# Side-chain edits in a minibinder against an Actinomycetota chorismate mutase family protein

The starting design was a 68-residue minibinder that laid two helices across a largely helical site on its target, a chorismate mutase family protein from Actinomycetota.

Target: MTEEHKATGLEELRAQLDEIDERMLRLVRERIQMIVRIAEHKREHGIPMMQPQRVESKHERAATFAAANGLDPSYLRRLYDLIIEESCRVEDEVIGARGDHHGDASRRDSGARA

Starting design: HETANAKYRRDMYRVMRDTFRRKQRIVSAGDPYSPEARRKLDEEYERNRRDVRQAWRDYERDYAAEQQ

Here is the predicted structure of the unmutated complex.
Amino acid sequence: MTEEHKATGLEELRAQLDEIDERMLRLVRERIQMIVRIAEHKREHGIPMMQPQRVESKHERAATFAAANGLDPSYLRRLYDLIIEESCRVEDEVIGARGDHHGDASRRDSGARA
Amino acid sequence: HETANAKYRRDMYRVMRDTFRRKQRIVSAGDPYSPEARRKLDEEYERNRRDVRQAWRDYERDYAAEQQ
């Protein structure tokens, strides 16, 4: 049996790709939203932004995933270079917005948040 | 005066941006899939690891100085 339908051919493949691309875009948005929440937590508690172990972990996980799935490890590392760069930019923006920087003392919750 | 935290954020963003720019030059210079390009990209990856660790060591030194 051969499915030589034109609608099953190129048009269906393109529709499947578009759906995958939409899922990718939503995941990118979700990832950035999580980075913002993490940065807000770091700002509140005086935690420094992304540390070396986190950066190394992301690159190694990308390369390991690529090797296991027949993808180019160099390509996925380069993808994560861009992802990490944007994460740093977002974290710098959120942490640098100067929420409340009273050293490492606990926030004062008994009054209005300044 | 720049805090250790603020300097670390600036240093990290610079390190990541510089790595990206250098890798772009490598992939734009020829065949990005060649063994030579892959070797150069691997070298940039290792340089990035060293630069990130250096930025962290600078942060630890600067933070310790702030505690005096």

Binder helix 1 ran from the target's Pro48–Gln51 loop along the helix bearing Asp92, Glu85 and Asp81. Helix 2 met the same loop and formed salt bridges with target Glu56, Asp72 and Arg77. All structures and outcomes here were computed predictions, not laboratory measurements. Each trial edited the best binder so far, called the template.

## Trial 1: Gln24Met

Binder Gln24, in helix 1, had no steady target contact. Given methionine, the binder was predicted to bind about as well, and the template was kept. Met24 also made no lasting contact, which probably explained the indifference.

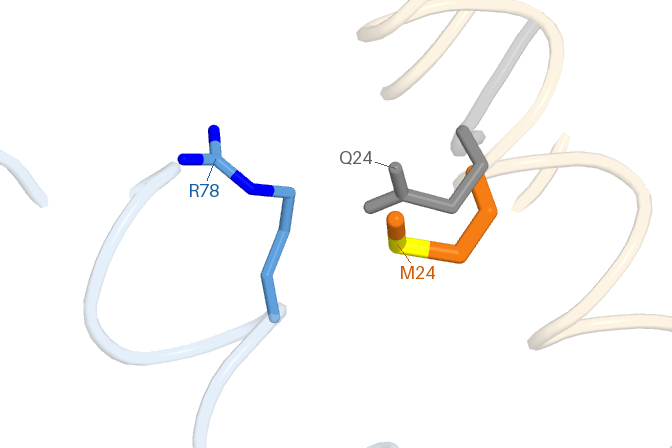
Gln24Met near target Arg78, with the old side chain gray, the new one orange and target residues blue. Only one of the repeated predictions is pictured each time, with dashes for its possible hydrogen bonds; a bond that most other predictions lack is treated as absent in the text.

## Trial 2: Tyr13His

Binder Tyr13, in helix 1, rested against target Arg89. The predicted effect of histidine was neutral, and the edit was dropped. His13 only grazed target Asp92, suggesting that the tyrosine's contact was dispensable in this template.

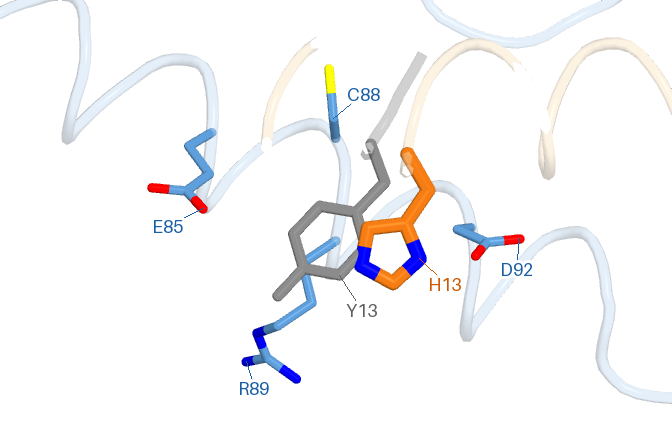
Tyr13His with target Glu85, Cys88, Arg89 and Asp92.

## Trial 3: Lys23Arg/Arg49His/Trp56Leu

Binder Lys23 and Arg49 formed salt bridges with target Asp81 and Glu56, respectively, while Trp56 in helix 2 covered target Pro48, Gln51 and Pro52. The computed verdict was greatly reduced binding. The variant could not be placed reliably. Losing a broad ring against two prolines was a plausible cause, but the trial isolated no edit.

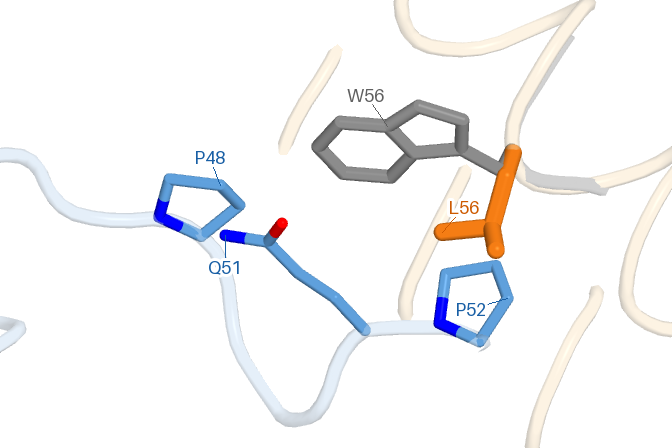
Trp56Leu laid onto the template's pose, with target Pro48, Gln51 and Pro52.

## Trial 4: Met12Ile/Tyr13Asp/Tyr59Val

Binder Met12 brushed target Met49, Met50 and Val55, while binder Tyr13 and Tyr59 met target Arg89 and Pro48, respectively. Relative to the template, the edits made a far poorer predicted binder. No dependable pose emerged to explain this, although Asp13 may have been repelled by target Glu85 and Asp92.

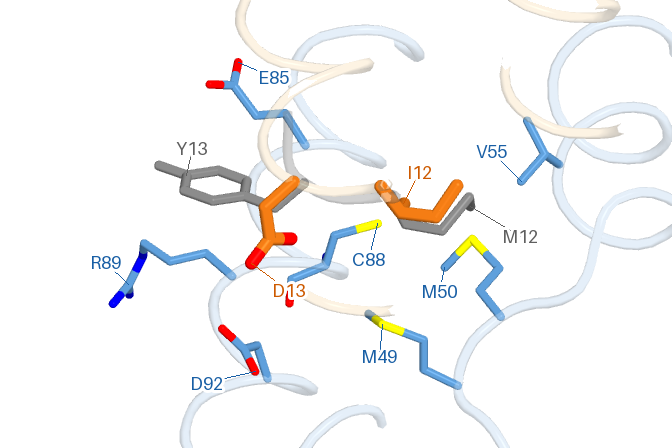
Met12Ile/Tyr13Asp laid onto the template's pose, near target Met49, Met50, Glu85 and Arg89.

## Trial 5: Asn5Asp

Binder Asn5, early in helix 1, lightly touched target Ile47, Pro48 and Ile95. Modelled in complex, the variant appeared to bind more strongly and became the template. Asp5 formed a salt bridge with target Arg108, so adding charge without bulk probably helped. Elsewhere, binder Arg17 reached target Glu85, while binder Tyr8 left target Pro48.

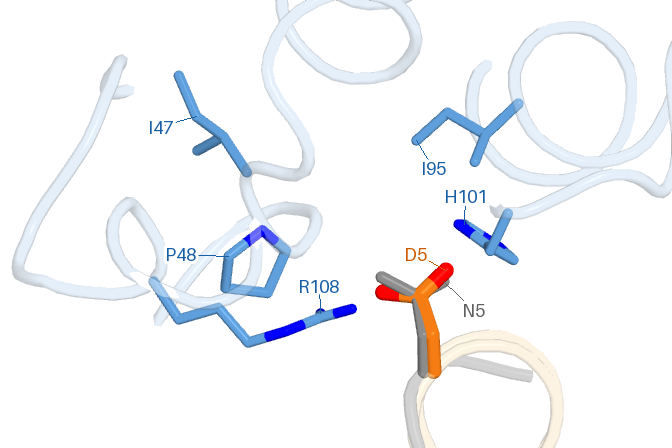
Asn5Asp with target Ile47, Pro48, Ile95 and Arg108.

## Trial 6: Arg38Gln/Val52Leu/Arg53Tyr

In binder helix 2, Arg38 and Arg53 formed salt bridges with target Asp72 and Glu56, respectively, and Val52 touched target Pro52 and Val55. The variant was a stronger predicted binder, and all three edits were carried forward.

Gln38 gave up its bridge, Leu52 kept the valine's partners, and Tyr53 lay against target Pro52 and Gln53 while hydrogen-bonding to Glu56. Binder Tyr33 also reached target Asp72. Added nonpolar packing may have outweighed the lost bridges, though no single edit could be credited.

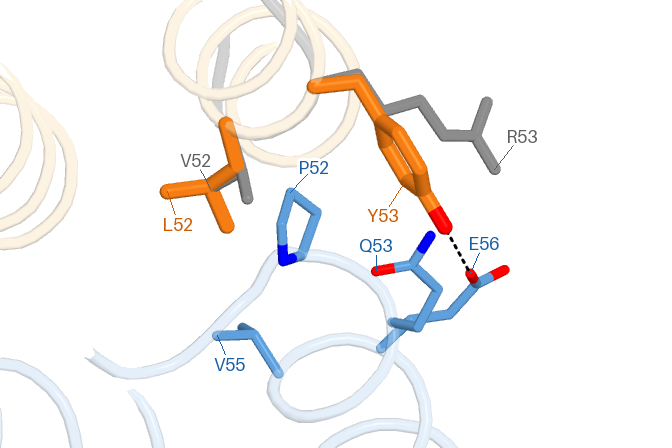
Val52Leu/Arg53Tyr with target Pro52, Gln53, Val55 and Glu56.

## Trial 7: Leu52Arg

Binder Leu52 sat against target Pro52 and Val55. Given arginine, the binder was expected to bind worse, so leucine stayed. Arg52 kept both partners and hydrogen-bonded to the proline's backbone, but binder Asp42 lost its salt bridge to target Arg77. A charge probably suited this nonpolar patch poorly.

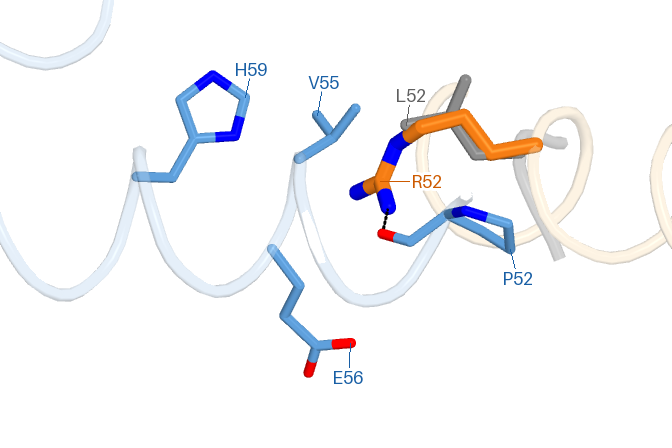
Leu52Arg with target Pro52, Val55, Glu56 and His59.

## Trial 8: Tyr63Ile

Binder Tyr63, late in helix 2, had no persistent target partner. The computed effect of isoleucine was neutral, and the template stood. Ile63 was likewise unengaged, consistent with a position outside the interface.

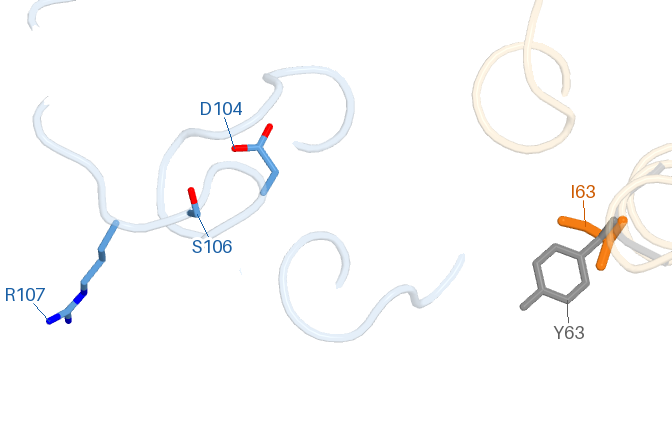
Tyr63Ile with target Asp104, Ser106 and Arg107.

## Trial 9: Met16Phe

Binder Met16, midway along helix 1, contacted target Asp81, Ile84 and Glu85. The predicted verdict was sharply reduced binding. Phe16 instead met target Val55, Ile84 and Cys88, and binder Tyr13 lost its contact with that cysteine. The rigid ring probably fitted poorly where flexible methionine could adapt.

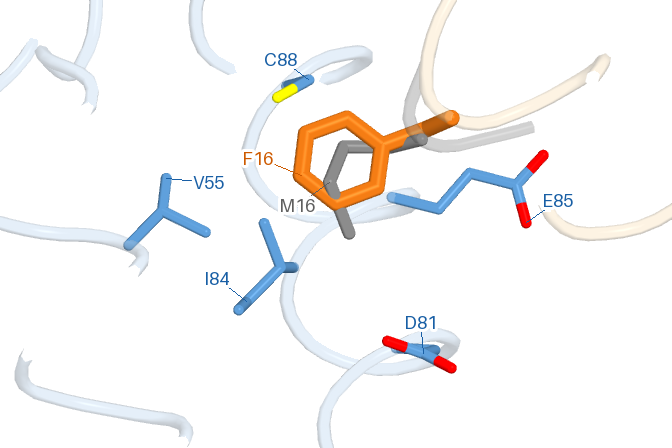
Met16Phe with target Val55, Asp81, Ile84, Glu85 and Cys88.

## Trial 10: Thr3Phe/Tyr8Trp/Tyr45Thr

Binder Thr3, in a loop, had no steady partner. Binder Tyr8 touched target Pro48 and Met49 and hydrogen-bonded to the Met50 backbone, while binder Tyr45 met target His59 and Arg77. Together the edits made a poorer predicted binder than the template.

Phe3 stayed free, Trp8 bonded to the target Met49 backbone and touched Pro52, and Thr45 retained only target His59. Either the altered grip on the loop or the smaller residue at 45 could have been responsible.

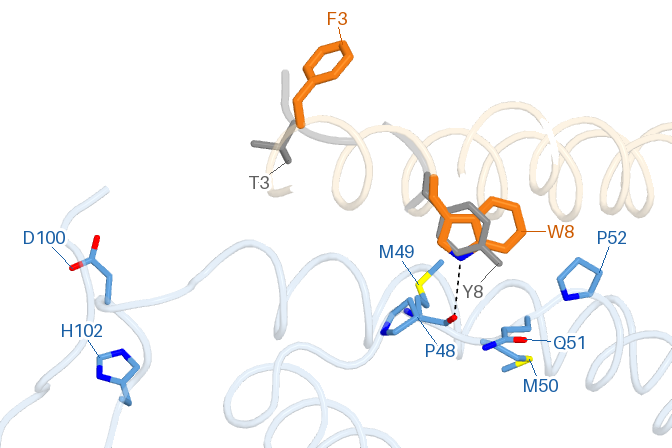
Thr3Phe/Tyr8Trp with target Pro48–Pro52, Asp100 and His102.

## Trial 11: Phe20Val

Binder Phe20, in helix 1, leaned on target Leu82. In the modelled complex, the valine variant appeared far stronger, and it became the template. Although smaller, Val20 touched target Asp81 and Glu85 as well as Leu82. A compact side chain probably let the helices settle together, even as binder Tyr8 and Leu52 lost contact with target Pro48 and Pro52, respectively.

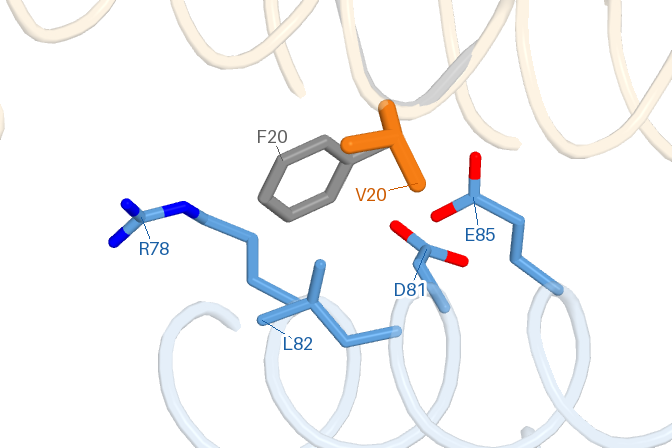
Phe20Val with target Arg78, Asp81, Leu82 and Glu85.

## Trial 12: Tyr33Glu/Leu52Lys/Glu66Asp

Tyr33, in the binder's connecting loop, touched target Asp72, binder Leu52 met target Val55, and binder Glu66 had no stable contact. The variant was a much weaker predicted binder than the template. Its placement was uncertain. Glu33 may have repelled target Asp72, and Lys52, like arginine earlier, would have brought charge to a nonpolar patch.

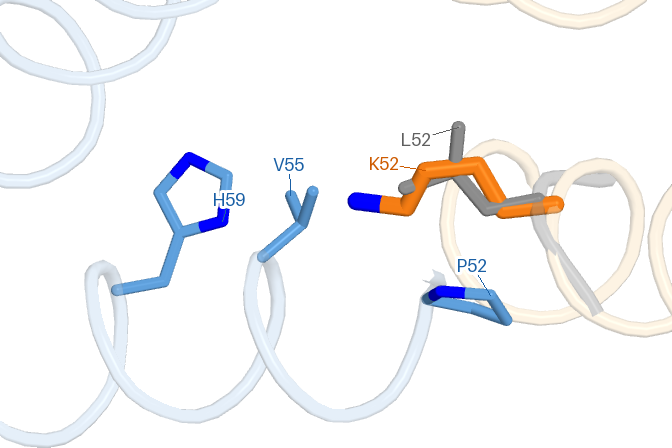
Leu52Lys with target Pro52, Val55 and His59.

## Trial 13: Arg9Gln/Val20Met/Tyr59Gln

Binder Arg9 formed a salt bridge with target Asp92 and lay against Met49 and Ile95. Binder Val20 met target Asp81, Leu82 and Glu85, and binder Tyr59 covered target Pro48. With these edits, the binder was expected to bind far worse.

The pose shifted. Gln9 kept its neighbours but lost the bridge, Met20 lost target Asp81, and Gln59 disengaged. Any of these losses could have contributed.

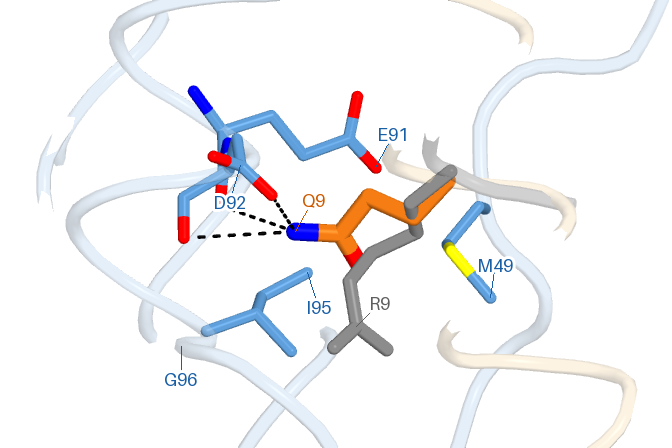
Arg9Gln with target Met49, Asp92 and Ile95.

## Trial 14: Val20Leu

Binder Val20 nestled among target Asp81, Leu82 and Glu85. The predicted effect of leucine was unfavorable, so valine stayed. Leu20 touched the same residues, leaving the decline unexplained by contacts. Alongside the phenylalanine and methionine variants, it suggested limited room here.

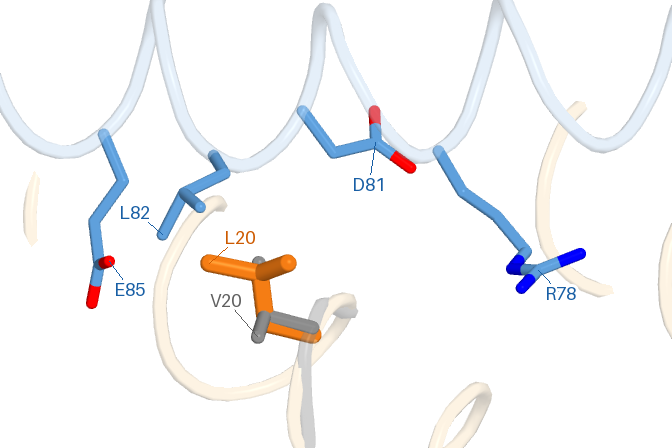
Val20Leu with target Arg78, Asp81, Leu82 and Glu85.

## Trial 15: Arg49His

Binder Arg49, in helix 2, formed a salt bridge with target Glu56. The computed verdict was essentially unchanged binding, and arginine was retained. His49 touched target Glu56 and hydrogen-bonded to His59, perhaps offsetting the lost bridge. This pointed toward Lys23Arg or Trp56Leu as the cause in trial 3, although the template had since changed.

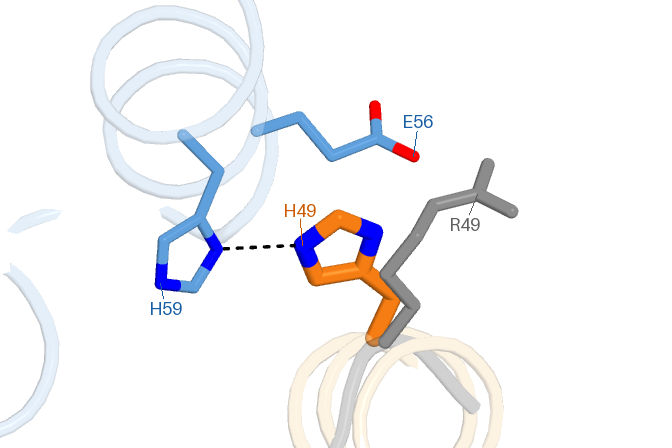
Arg49His with target Glu56 and His59.

## Trial 16: Tyr8Ile/Tyr53Gln/Tyr59Met

Binder Tyr8 engaged target Met49 and the Met50 backbone, binder Tyr53 met target Pro52, Gln53 and Glu56, and binder Tyr59 covered target Pro48. Relative to the template, the edits made a far poorer predicted binder. Binder Ile8 and Gln53 kept only glancing contacts, and Met59 had no steady partner. The combined loss of aromatic packing and hydrogen bonds was the likely cause.

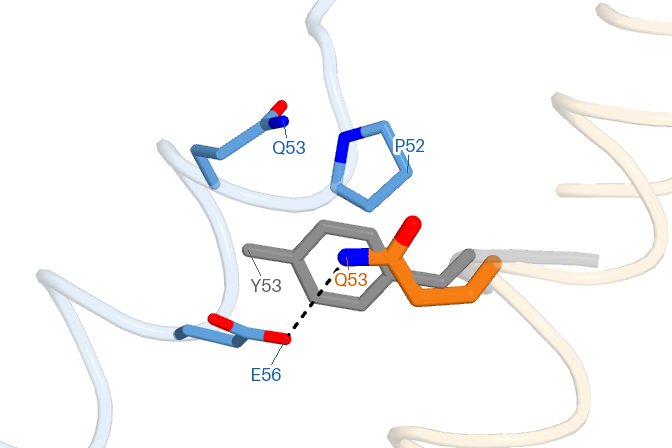
Tyr53Gln with target Pro52, Gln53 and Glu56.

## The final design and what the target favored

The best design came from trial 11 and carried Asn5Asp/Phe20Val/Arg38Gln/Val52Leu/Arg53Tyr. It had a confidently modelled interface and was predicted to bind far better than the start.

Final design: HETADAKYRRDMYRVMRDTVRRKQRIVSAGDPYSPEAQRKLDEEYERNRRDLYQAWRDYERDYAAEQQ

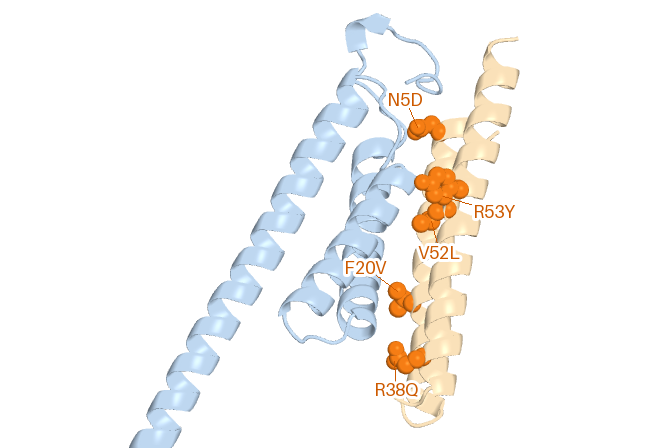
The final complex, with the target pale blue, the binder pale orange and side chains differing from the start as orange spheres.

On binder helix 1, the predictions favored compact valine at 20 and flexible methionine at 16 against target Asp81–Glu85, with aspartate at 5. On helix 2, they favored a nonpolar residue at 52 beside target Val55. Grouped edits supported, less directly, aromatics at binder 8, 53, 56 and 59 around target Pro48–Gln53, and tyrosine at 45. Binder Arg9, Lys23 and Asp42 retained salt bridges to target Asp92, Asp81 and Arg77, while binder positions 13, 24, 49 and 63 each tolerated a substitution. The predictions argued against extra bulk at 20, phenylalanine at 16, positive charge at 52, and stripping several aromatic rings from around the target loop.